# Side-chain swaps in a minibinder against a DUF2147 domain-containing protein

The target is a DUF2147 domain-containing protein from Xanthomonadaceae.

Target sequence: MKLSKWVLLLGLLPAVAFAQSGPTGRWKTIDDETGRAKSIVEIRQLDDGSLSGTVVEILQSDRGPNPTCDRCTGANKDKPIQGMTILWGLRADGTNAWAGGTILDPSKGKTYRSKAQLIDNNRLGVSGCVAFICREQVWQRE

Starting binder sequence: EEIPEQDLENFLSSPGFDLDPDFEPPIPIENAEDLRRAIREYMKGMSPEERREFLKELREFLREFKRRQ

Computed backbone of the complex, before any changes:
Amino acid sequence: MKLSKWVLLLGLLPAVAFAQSGPTGRWKTIDDETGRAKSIVEIRQLDDGSLSGTVVEILQSDRGPNPTCDRCTGANKDKPIQGMTILWGLRADGTNAWAGGTILDPSKGKTYRSKAQLIDNNRLGVSGCVAFICREQVWQRE
Amino acid sequence: EEIPEQDLENFLSSPGFDLDPDFEPPIPIENAEDLRRAIREYMKGMSPEERREFLKELREFLREFKRRQ
């Protein structure tokens, strides 16, 4: 028995990604009426520096397990909501804040100007706006 | 046509209420009258048709949170 060459003990820790910080990652969207998570949105930073959010999982749907965006226009019309990019174009605008983006509400097929603010590591305020009037929803990190 | 005062009041009291402080012009908004003035100021550059469409969209946007907790 000898020693260990020693630094070998450094490799025993599990390689688990623990706390994420920042706006990227998987986020639960919350149904305002029920308080339950509706979907999982994955936010990624694109090569141009902007944030993009894609629905990767549907958790609750009144329209069956595979809802489509029946009220959308253009490229999203009648497409499955799972796999759909619903948040895009957000760019850094101050500390833990992003603005200049667009959010799609797939239940109504309407887009709004969007901004976001990281409230803490596990809560992201995501807003849709008409002019200077905004509605914030708090998304929860998965 | 104007946004009903009840819808402005409901929005200001809603838990999802937020204003964009970087949106020009900045207007302090403490009550429904202030919000209505801010909306009128925002519309000053619009044609009558643009104002009608904007107000239609805004009424629908504001009514989604009346009475939610």
């Amino acid at each position: 028995m000898k020693l260990s060459k020693w630094v070998l003990l450094l490799g025993l820790l599990p390689a688990v990604a623990f706390a994420q910080s920042g706006p990227t990652g998987r986020w639960k969207t919350i149904d305002d009426e029920t308080g339950r998570a509706k979907s999982i949105v994955e936010i990624r930073q694109l090569d141009d520096g902007s944030l993009s959010g894609t629905v990767v999982e549907i958790l609750q749907s009144d329209r069956g397990p595979n809802p489509t965006c029946d009220r959308c226009t253009g490229a999203n019309k009648d497409k499955p909501i799972q796999g759909m990019t619903i948040l895009w174009g957000l760019r850094a605008d101050g500390t833990n804040a992003w603005a200049g983006g667009t959010i799609l509400d797939p239940s109504k097929g309407k887009t709004y100007r969007s901004k976001a603010q990281l409230i803490d590591n596990n809560r992201l305020g995501v807003s849709g706006c008409v002019a200077f009037i905004c509605r914030e929803q708090v998304w929860q990190r998965e | 046509e104007e946004i009903p005062e009840q819808d402005l009041e409901n929005f200001l009291s809603s838990p999802g209420f937020d204003l964009d402080p970087d949106f020009e012009p900045p207007i302090p908004i403490e009550n429904a009258e202030d919000l209505r003035r801010a909306i009128r100021e925002y519309m000053k550059g619009m044609s009558p048709e643009e104002r009608r469409e904007f107000l239609k969209e805004l009424r629908e946007f504001l009514r989604e949170f009346k009475r939610r907790q």

All structures and binding effects described here are computed, not measured.

## Variant 1: Phe61→Asp

Does Phe61→Asp, in the binder's third helix, favour or disfavour binding?

Result: It is predicted to disfavour binding strongly against the baseline, the best design so far, which remains the starting sequence.

Phe61 lies across the target's Tyr112, Gly128, Val130, Ile133, Cys134 and Arg135. Asp keeps only Tyr112, adding a hydrogen bond to it and a salt bridge to target Lys110. These polar links apparently cannot replace the ring's broad nonpolar contact.

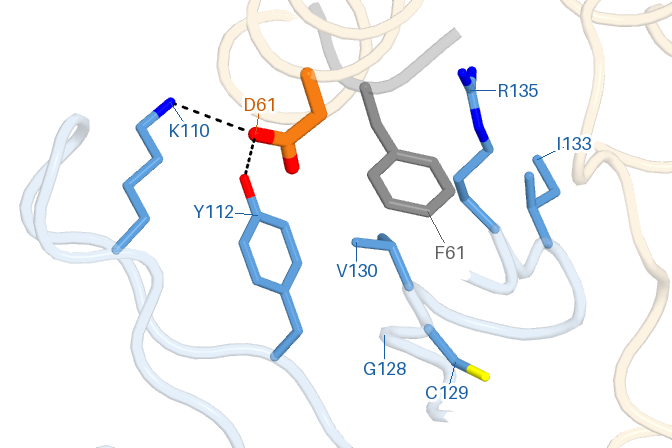
Phe61→Asp, with the old side chain gray, the new one orange and target residues blue, including Lys110, Tyr112 and Val130. Each close-up shows one of several predicted models, with close polar atoms joined by dashes; the text counts only contacts that most of the models share.

## Variant 2: Arg68→Lys

Is Arg68→Lys, near the binder's C-terminus, good or bad for binding?

Result: Neither, by prediction. The baseline keeps Arg68.

Arg68 rests against target Glu33, while Lys only grazes Glu33 and its neighbour Asp32. Both put a positive charge near this acidic loop, which may make them interchangeable.

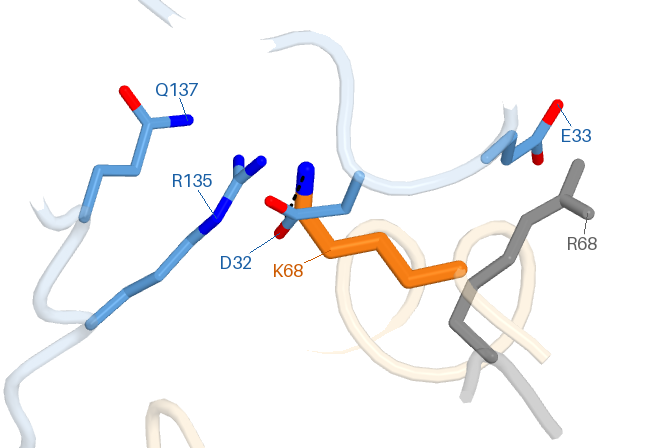
Arg68→Lys with target Asp32, Glu33, Arg135 and Gln137.

## Variant 3: Ala38→Met

Is Ala38→Met, in the binder's second helix, positive, negative or null for affinity?

Result: Most likely null, as modelled. Ala38 stays.

Both side chains touch target Phe132. The longer Met finds no further partner, so a methyl group seems sufficient here.

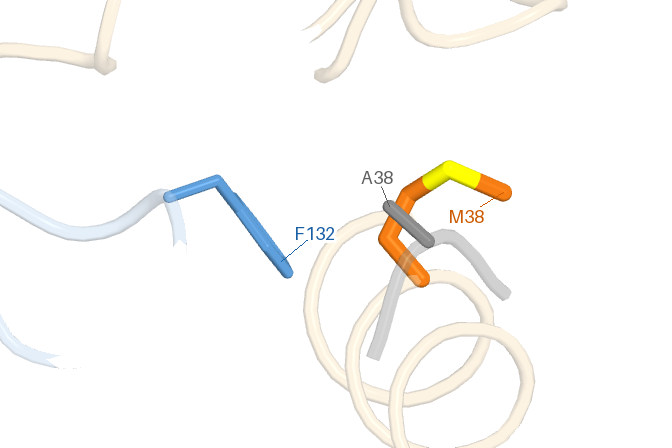
Ala38→Met beside target Phe132.

## Variant 4: Leu58→Asp

Does Leu58→Asp, in the binder's third helix, favour or disfavour binding?

Result: It strongly disfavours predicted binding. Leu58 stays.

Leu58 sits against target Val130 and Ile133, whereas Asp scarcely reaches Val130. Burying a carboxylate against such a nonpolar surface is probably costly. Other contacts shift too, including a new salt bridge from binder Asp20 to target Lys115, without making up the loss.

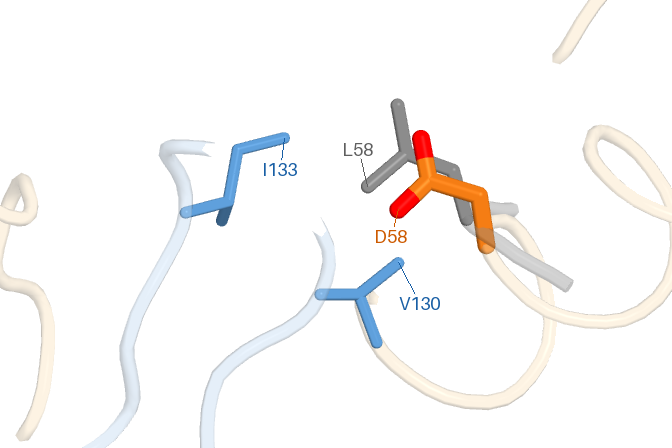
Leu58→Asp with target Val130 and Ile133.

## Variant 5: Phe65→Trp

Is Phe65→Trp, just beyond the binder's third helix, good or bad for binding?

Result: Neither good nor bad in the model. The baseline keeps Phe65.

Phe65 leans on target Arg135. Trp also reaches the target's Ile103, Tyr112, Ser127, Gly128 and Gln137, and the new residue hydrogen-bonds to Gln137 and the Arg135 backbone. The contacts do not explain why this wider footprint brings no gain.

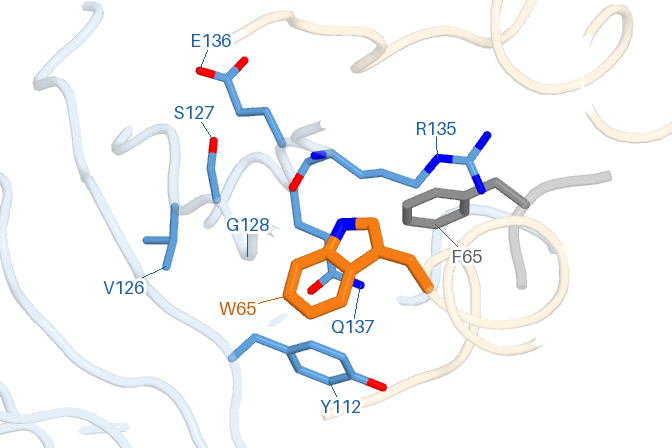
Phe65→Trp, with the old binder laid onto the new pose, near target Tyr112, Arg135 and Gln137.

## Variant 6: Glu60→Met

How does Glu60→Met, in the binder's third helix, rate for affinity: positive, negative or null?

Result: Null is the prediction. Glu60 stays.

Glu and Met each merely brush target Lys110, suggesting that the charge here matters little. Binder Ile29 loses contact with target Phe132, and binder Phe54 with target Val130, at no evident cost.

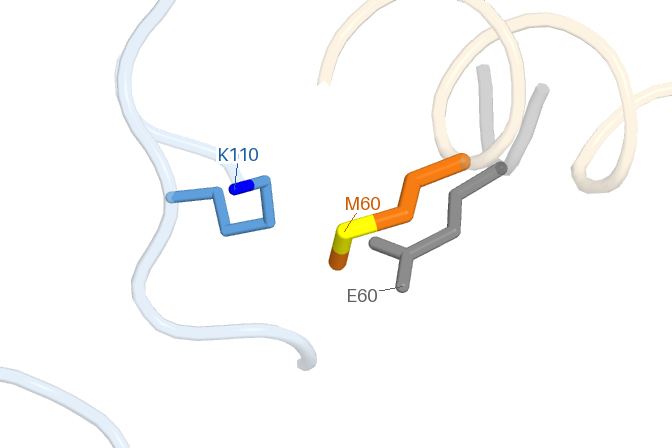
Glu60→Met beside target Lys110.

## Variant 7: Phe23→His

Does Phe23→His, in the loop after the binder's strand, favour or disfavour binding?

Result: It is expected to do neither. Phe23 stays.

Phe23 touches target Arg113, Ala131 and Phe132, while the smaller, more polar His retains only Arg113. The ring's contacts with Ala131 and Phe132 therefore look dispensable.

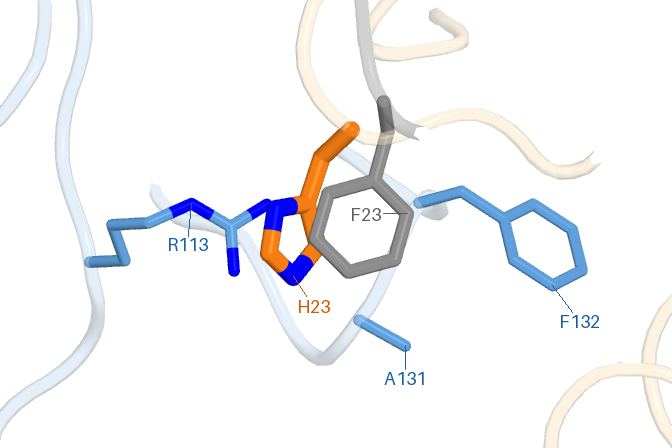
Phe23→His with target Arg113, Ala131 and Phe132.

## Variant 8: Phe61→Val

Is Phe61→Val in the binder good or bad for binding?

Result: Bad, by prediction. The baseline keeps Phe61.

Val holds on to target Tyr112 and Val130 but loses Gly128, Ile133, Cys134 and Arg135. The penalty is smaller than with Asp, which suggests that nonpolar character helps, but that filling this site also takes the ring's size and shape.

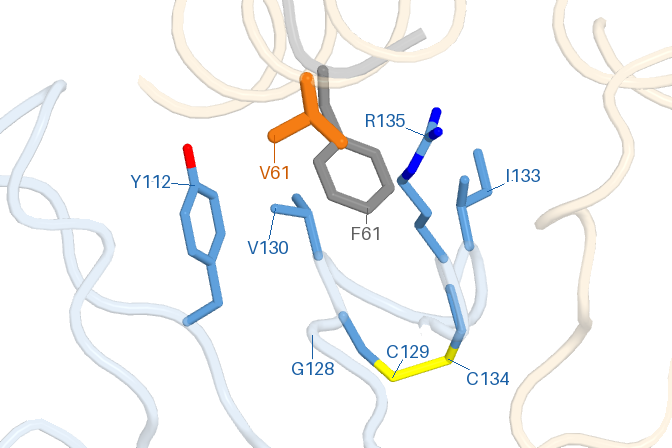
Phe61→Val among target residues including Tyr112, Val130, Ile133 and Arg135.

## Variant 9: Ile39→Trp

Is Ile39→Trp, in the binder's second helix, positive, negative or null for affinity?

Result: Most likely negative, as computed. Ile39 stays.

Ile39 meets target Ile133, whereas Trp meets Phe132 instead. Packing is also lost between binder Ile29 and target Phe132, and between binder Asp18 and target Cys134. The bulky indole may disturb the fit around these target residues.

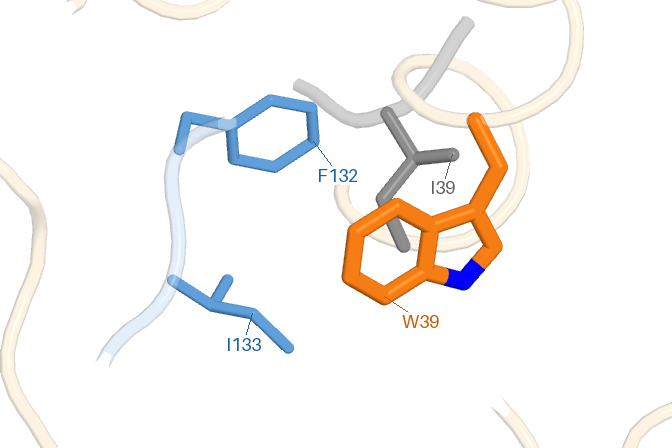
Ile39→Trp with target Phe132 and Ile133.

## Variant 10: Leu58→Asn

Does Leu58→Asn in the binder favour or disfavour binding?

Result: It disfavours modelled binding by a wide margin. Leu58 stays.

Asn only skims target Val130 and Ile133, where Leu fits closely. Since neutral Asn fares much like Asp, charge alone is an unlikely explanation. The position seems to need a hydrophobic side chain that reaches this patch.

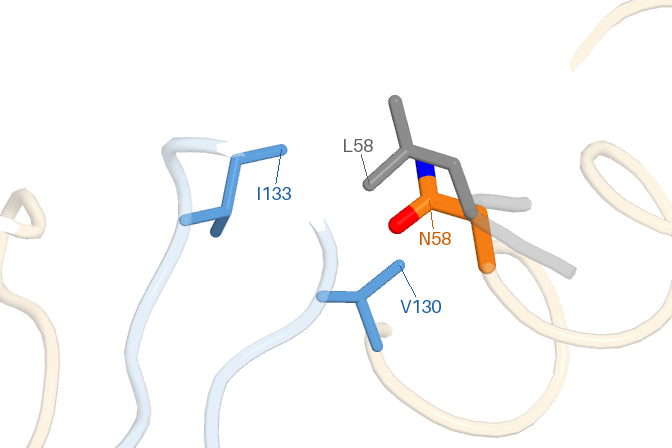
Leu58→Asn with target Val130 and Ile133.

## Variant 11: Phe11→Asp

Is Phe11→Asp, in the binder's first helix, good or bad for binding?

Result: It is predicted to be bad. The baseline is unchanged.

Phe11 touches target Ile133, while Asp has no lasting target contact. Target Lys115 also trades its salt bridge with binder Asp18 for one with binder Asp20. The cost may come from placing a charge near the binder's hydrophobic packing, though the contacts do not settle this.

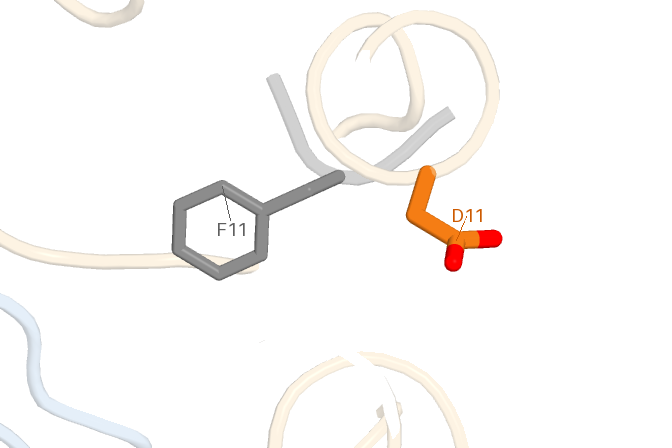
Phe11→Asp, with the old binder laid onto the new pose and no target residue close enough to draw.

## Variant 12: Phe23→Ala

How does Phe23→Ala in the binder rate for affinity: positive, negative or null?

Result: Most likely null, according to the model. Phe23 stays.

Ala gives up target Arg113 and Ala131 but still touches Phe132, which binder Pro26 now also meets. As with His, the result suggests that this loop position does not need a phenyl ring.

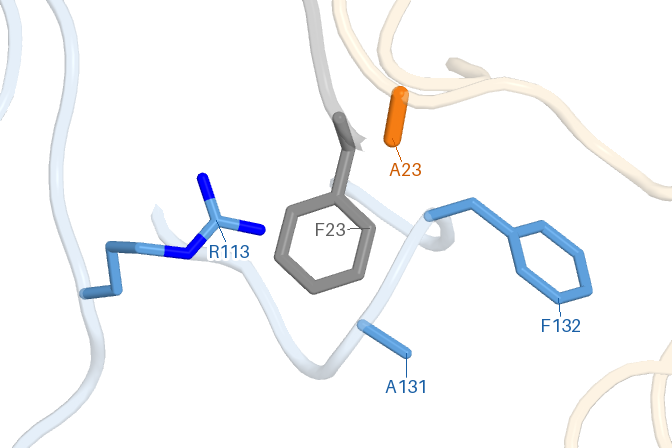
Phe23→Ala with target Arg113, Ala131 and Phe132.

## Variant 13: Phe61→Lys

Does Phe61→Lys in the binder favour or disfavour binding?

Result: It is computed to disfavour binding. Phe61 stays.

Lys lies against target Tyr112 and Val130 and hydrogen-bonds to the Gly128 backbone. Like Val, it loses the ring's packing with target Ile133, Cys134 and Arg135. Its hydrocarbon stem probably stands in for only part of the ring.

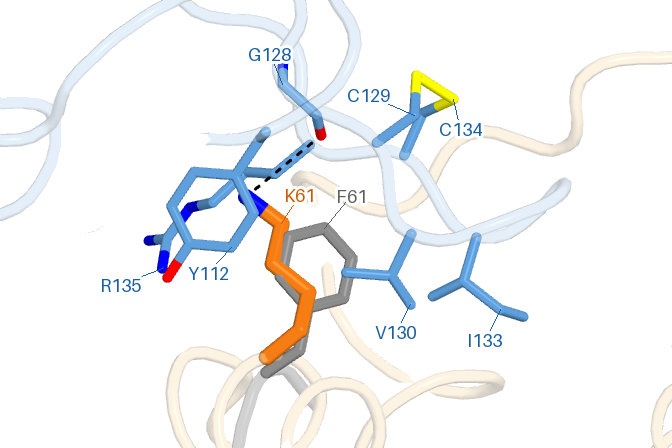
Phe61→Lys among target residues including Tyr112, Gly128 and Val130.

## Variant 14: Asp18→Lys

Is Asp18→Lys, in the binder's strand, good or bad for binding?

Result: Good, by prediction. The variant with Lys18 becomes the baseline.

Asp18 forms a salt bridge with target Lys115 but sits near the like charge of target Glu136. Lys pairs with Glu136 and preserves the backbone hydrogen bond to target Cys134, while binder Asp20 and Asp22 take over Lys115. Turning repulsion into attraction, with Lys115 still paired, plausibly explains the gain.

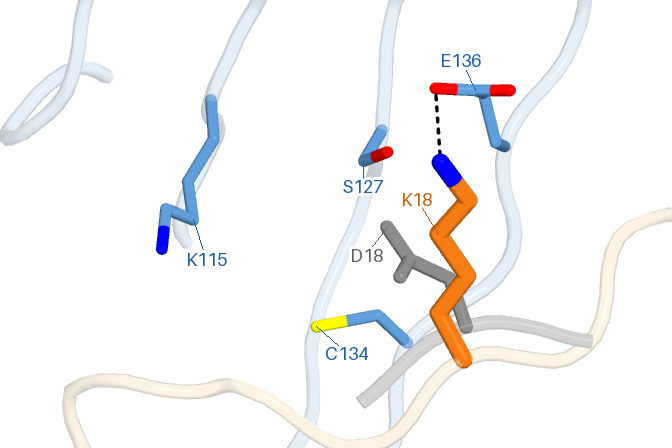
Asp18→Lys with target Lys115, Ser127, Cys134 and Glu136.

## Variant 15: Ile29→Phe

Is Ile29→Phe, in the loop before the binder's second helix, positive, negative or null for affinity?

Result: The expected effect is null against the new baseline. Ile29 stays.

Either residue rests on target Phe132, and with Phe present, binder Leu35 loses contact with target Ile133. An aromatic ring here appears to offer no advantage over an aliphatic side chain.

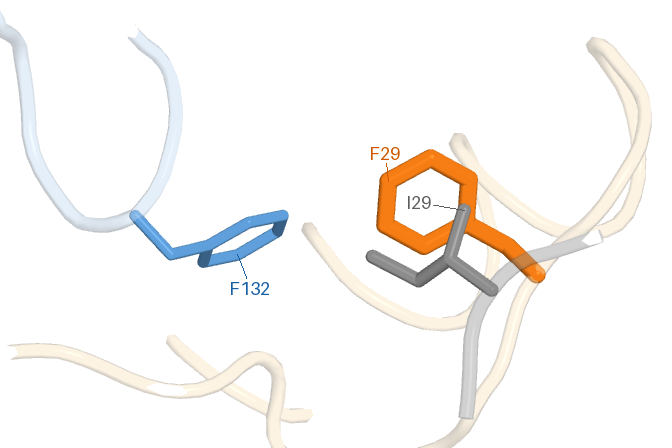
Ile29→Phe beside target Phe132.

## Variant 16: Ile39→Trp alongside Lys18

Does Ile39→Trp favour or disfavour binding when the binder carries Lys18?

Result: It again disfavours predicted binding. The baseline keeps Ile39.

This time Trp retains target Ile133 while adding Phe132. However, binder Leu35 parts from target Ile133, and binder Leu58 from target Val130. In both backgrounds other binder residues lose packing, consistent with Trp being too large for the space.

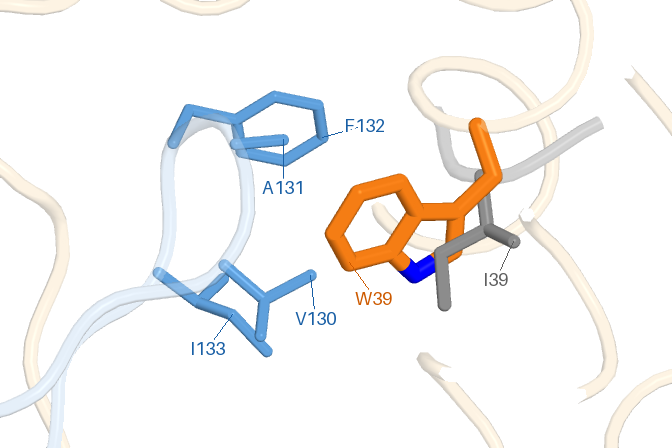
Ile39→Trp with target Val130, Ala131, Phe132 and Ile133.

## Variant 17: Glu24→Ala

Is Glu24→Ala, in the loop after the binder's strand, good or bad for binding?

Result: Good, as modelled. Ala24 joins Lys18 in the baseline.

Glu24 makes no consistent target contact, whereas Ala settles against target Phe132. A small, uncharged residue may let the loop close around that ring. The gain comes despite some losses, including the salt bridge from binder Asp22 to target Lys115 and the contact of binder Phe23 with target Ala131.

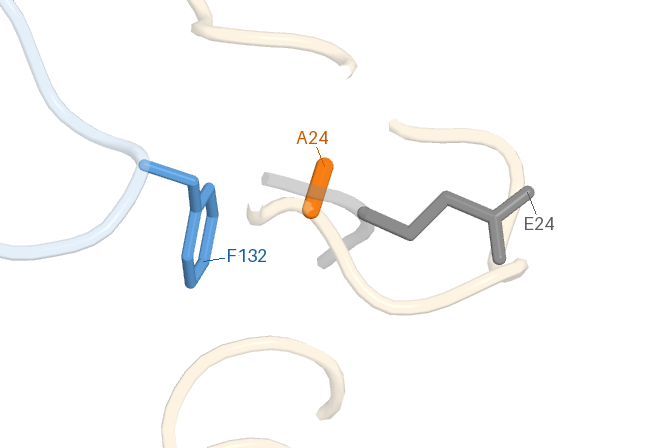
Glu24→Ala beside target Phe132.

## Variant 18: Phe11→Val

How does Phe11→Val in the binder rate for affinity: positive, negative or null?

Result: Most likely positive, by prediction. Val11 joins Lys18 and Ala24 in the baseline.

Val hardly reaches target Ile133, which Phe touches, but binder Phe17 now meets it. Binder Ile39 gains target Phe132 and binder Phe61 gains target Cys129, although binder Leu58 loses Ile133. Since Asp also gives up Ile133 and fares worse, the benefit may lie in making room for neighbours while staying hydrophobic.

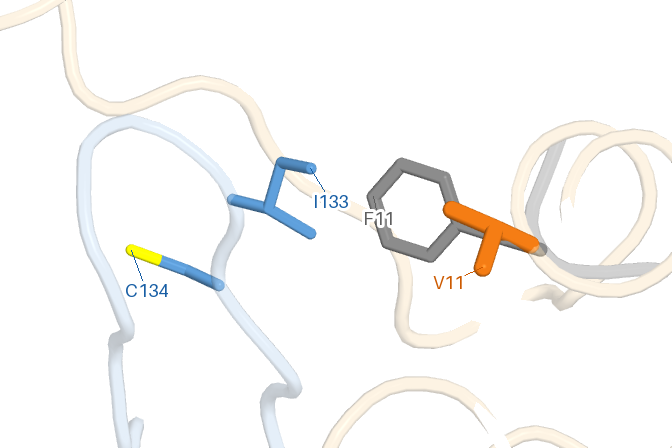
Phe11→Val with target Ile133 and Cys134.

## Phe11→Val, Asp18→Lys and Glu24→Ala together

The best design of the series carries these three swaps. It ranks far above the start in predicted binding, and its interface is modelled with confidence.

Final binder sequence: EEIPEQDLENVLSSPGFKLDPDFAPPIPIENAEDLRRAIREYMKGMSPEERREFLKELREFLREFKRRQ

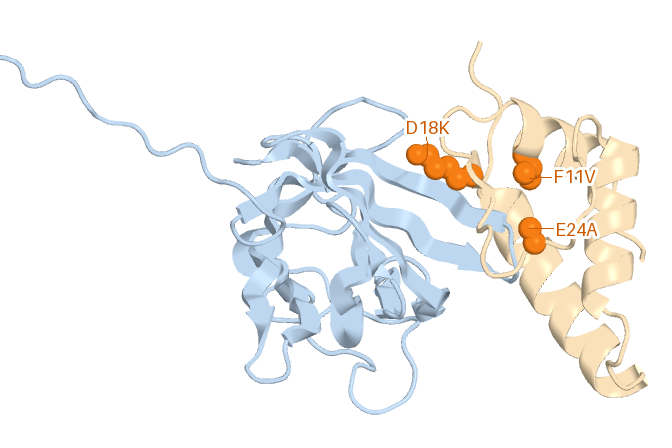
The whole final complex, with the target pale blue, the binder pale orange, and binder Val11, Lys18 and Ala24 side chains as orange spheres.

## What this target wants from a binder

The predictions favour hydrophobic cover for the target's stretch from Val130 to Ile133. On the binder, this means a broad aromatic ring at position 61, a nonpolar residue such as Leu at 58, and the moderate bulk of Ile at 39. Binder Leu19, Leu35 and Tyr42 also surround target Phe132, though no swap tests them. Small nonpolar residues do best among those tried at binder positions 11 (Val) and 24 (Ala).

Beside this patch, the backbones of binder residues 16, 18 and 20 hydrogen-bond to target Glu136, Cys134 and Phe132. The models favour matched charges here, with binder Lys18 facing target Glu136, and binder Asp20 facing target Arg113 and Lys115.

The swaps tried at binder positions 23, 29, 38, 60, 65 and 68 barely alter predicted binding, even when they add contacts. The predictions argue against small or charged residues at 61, Asp or Asn at 58, Trp at 39 and Asp at 11.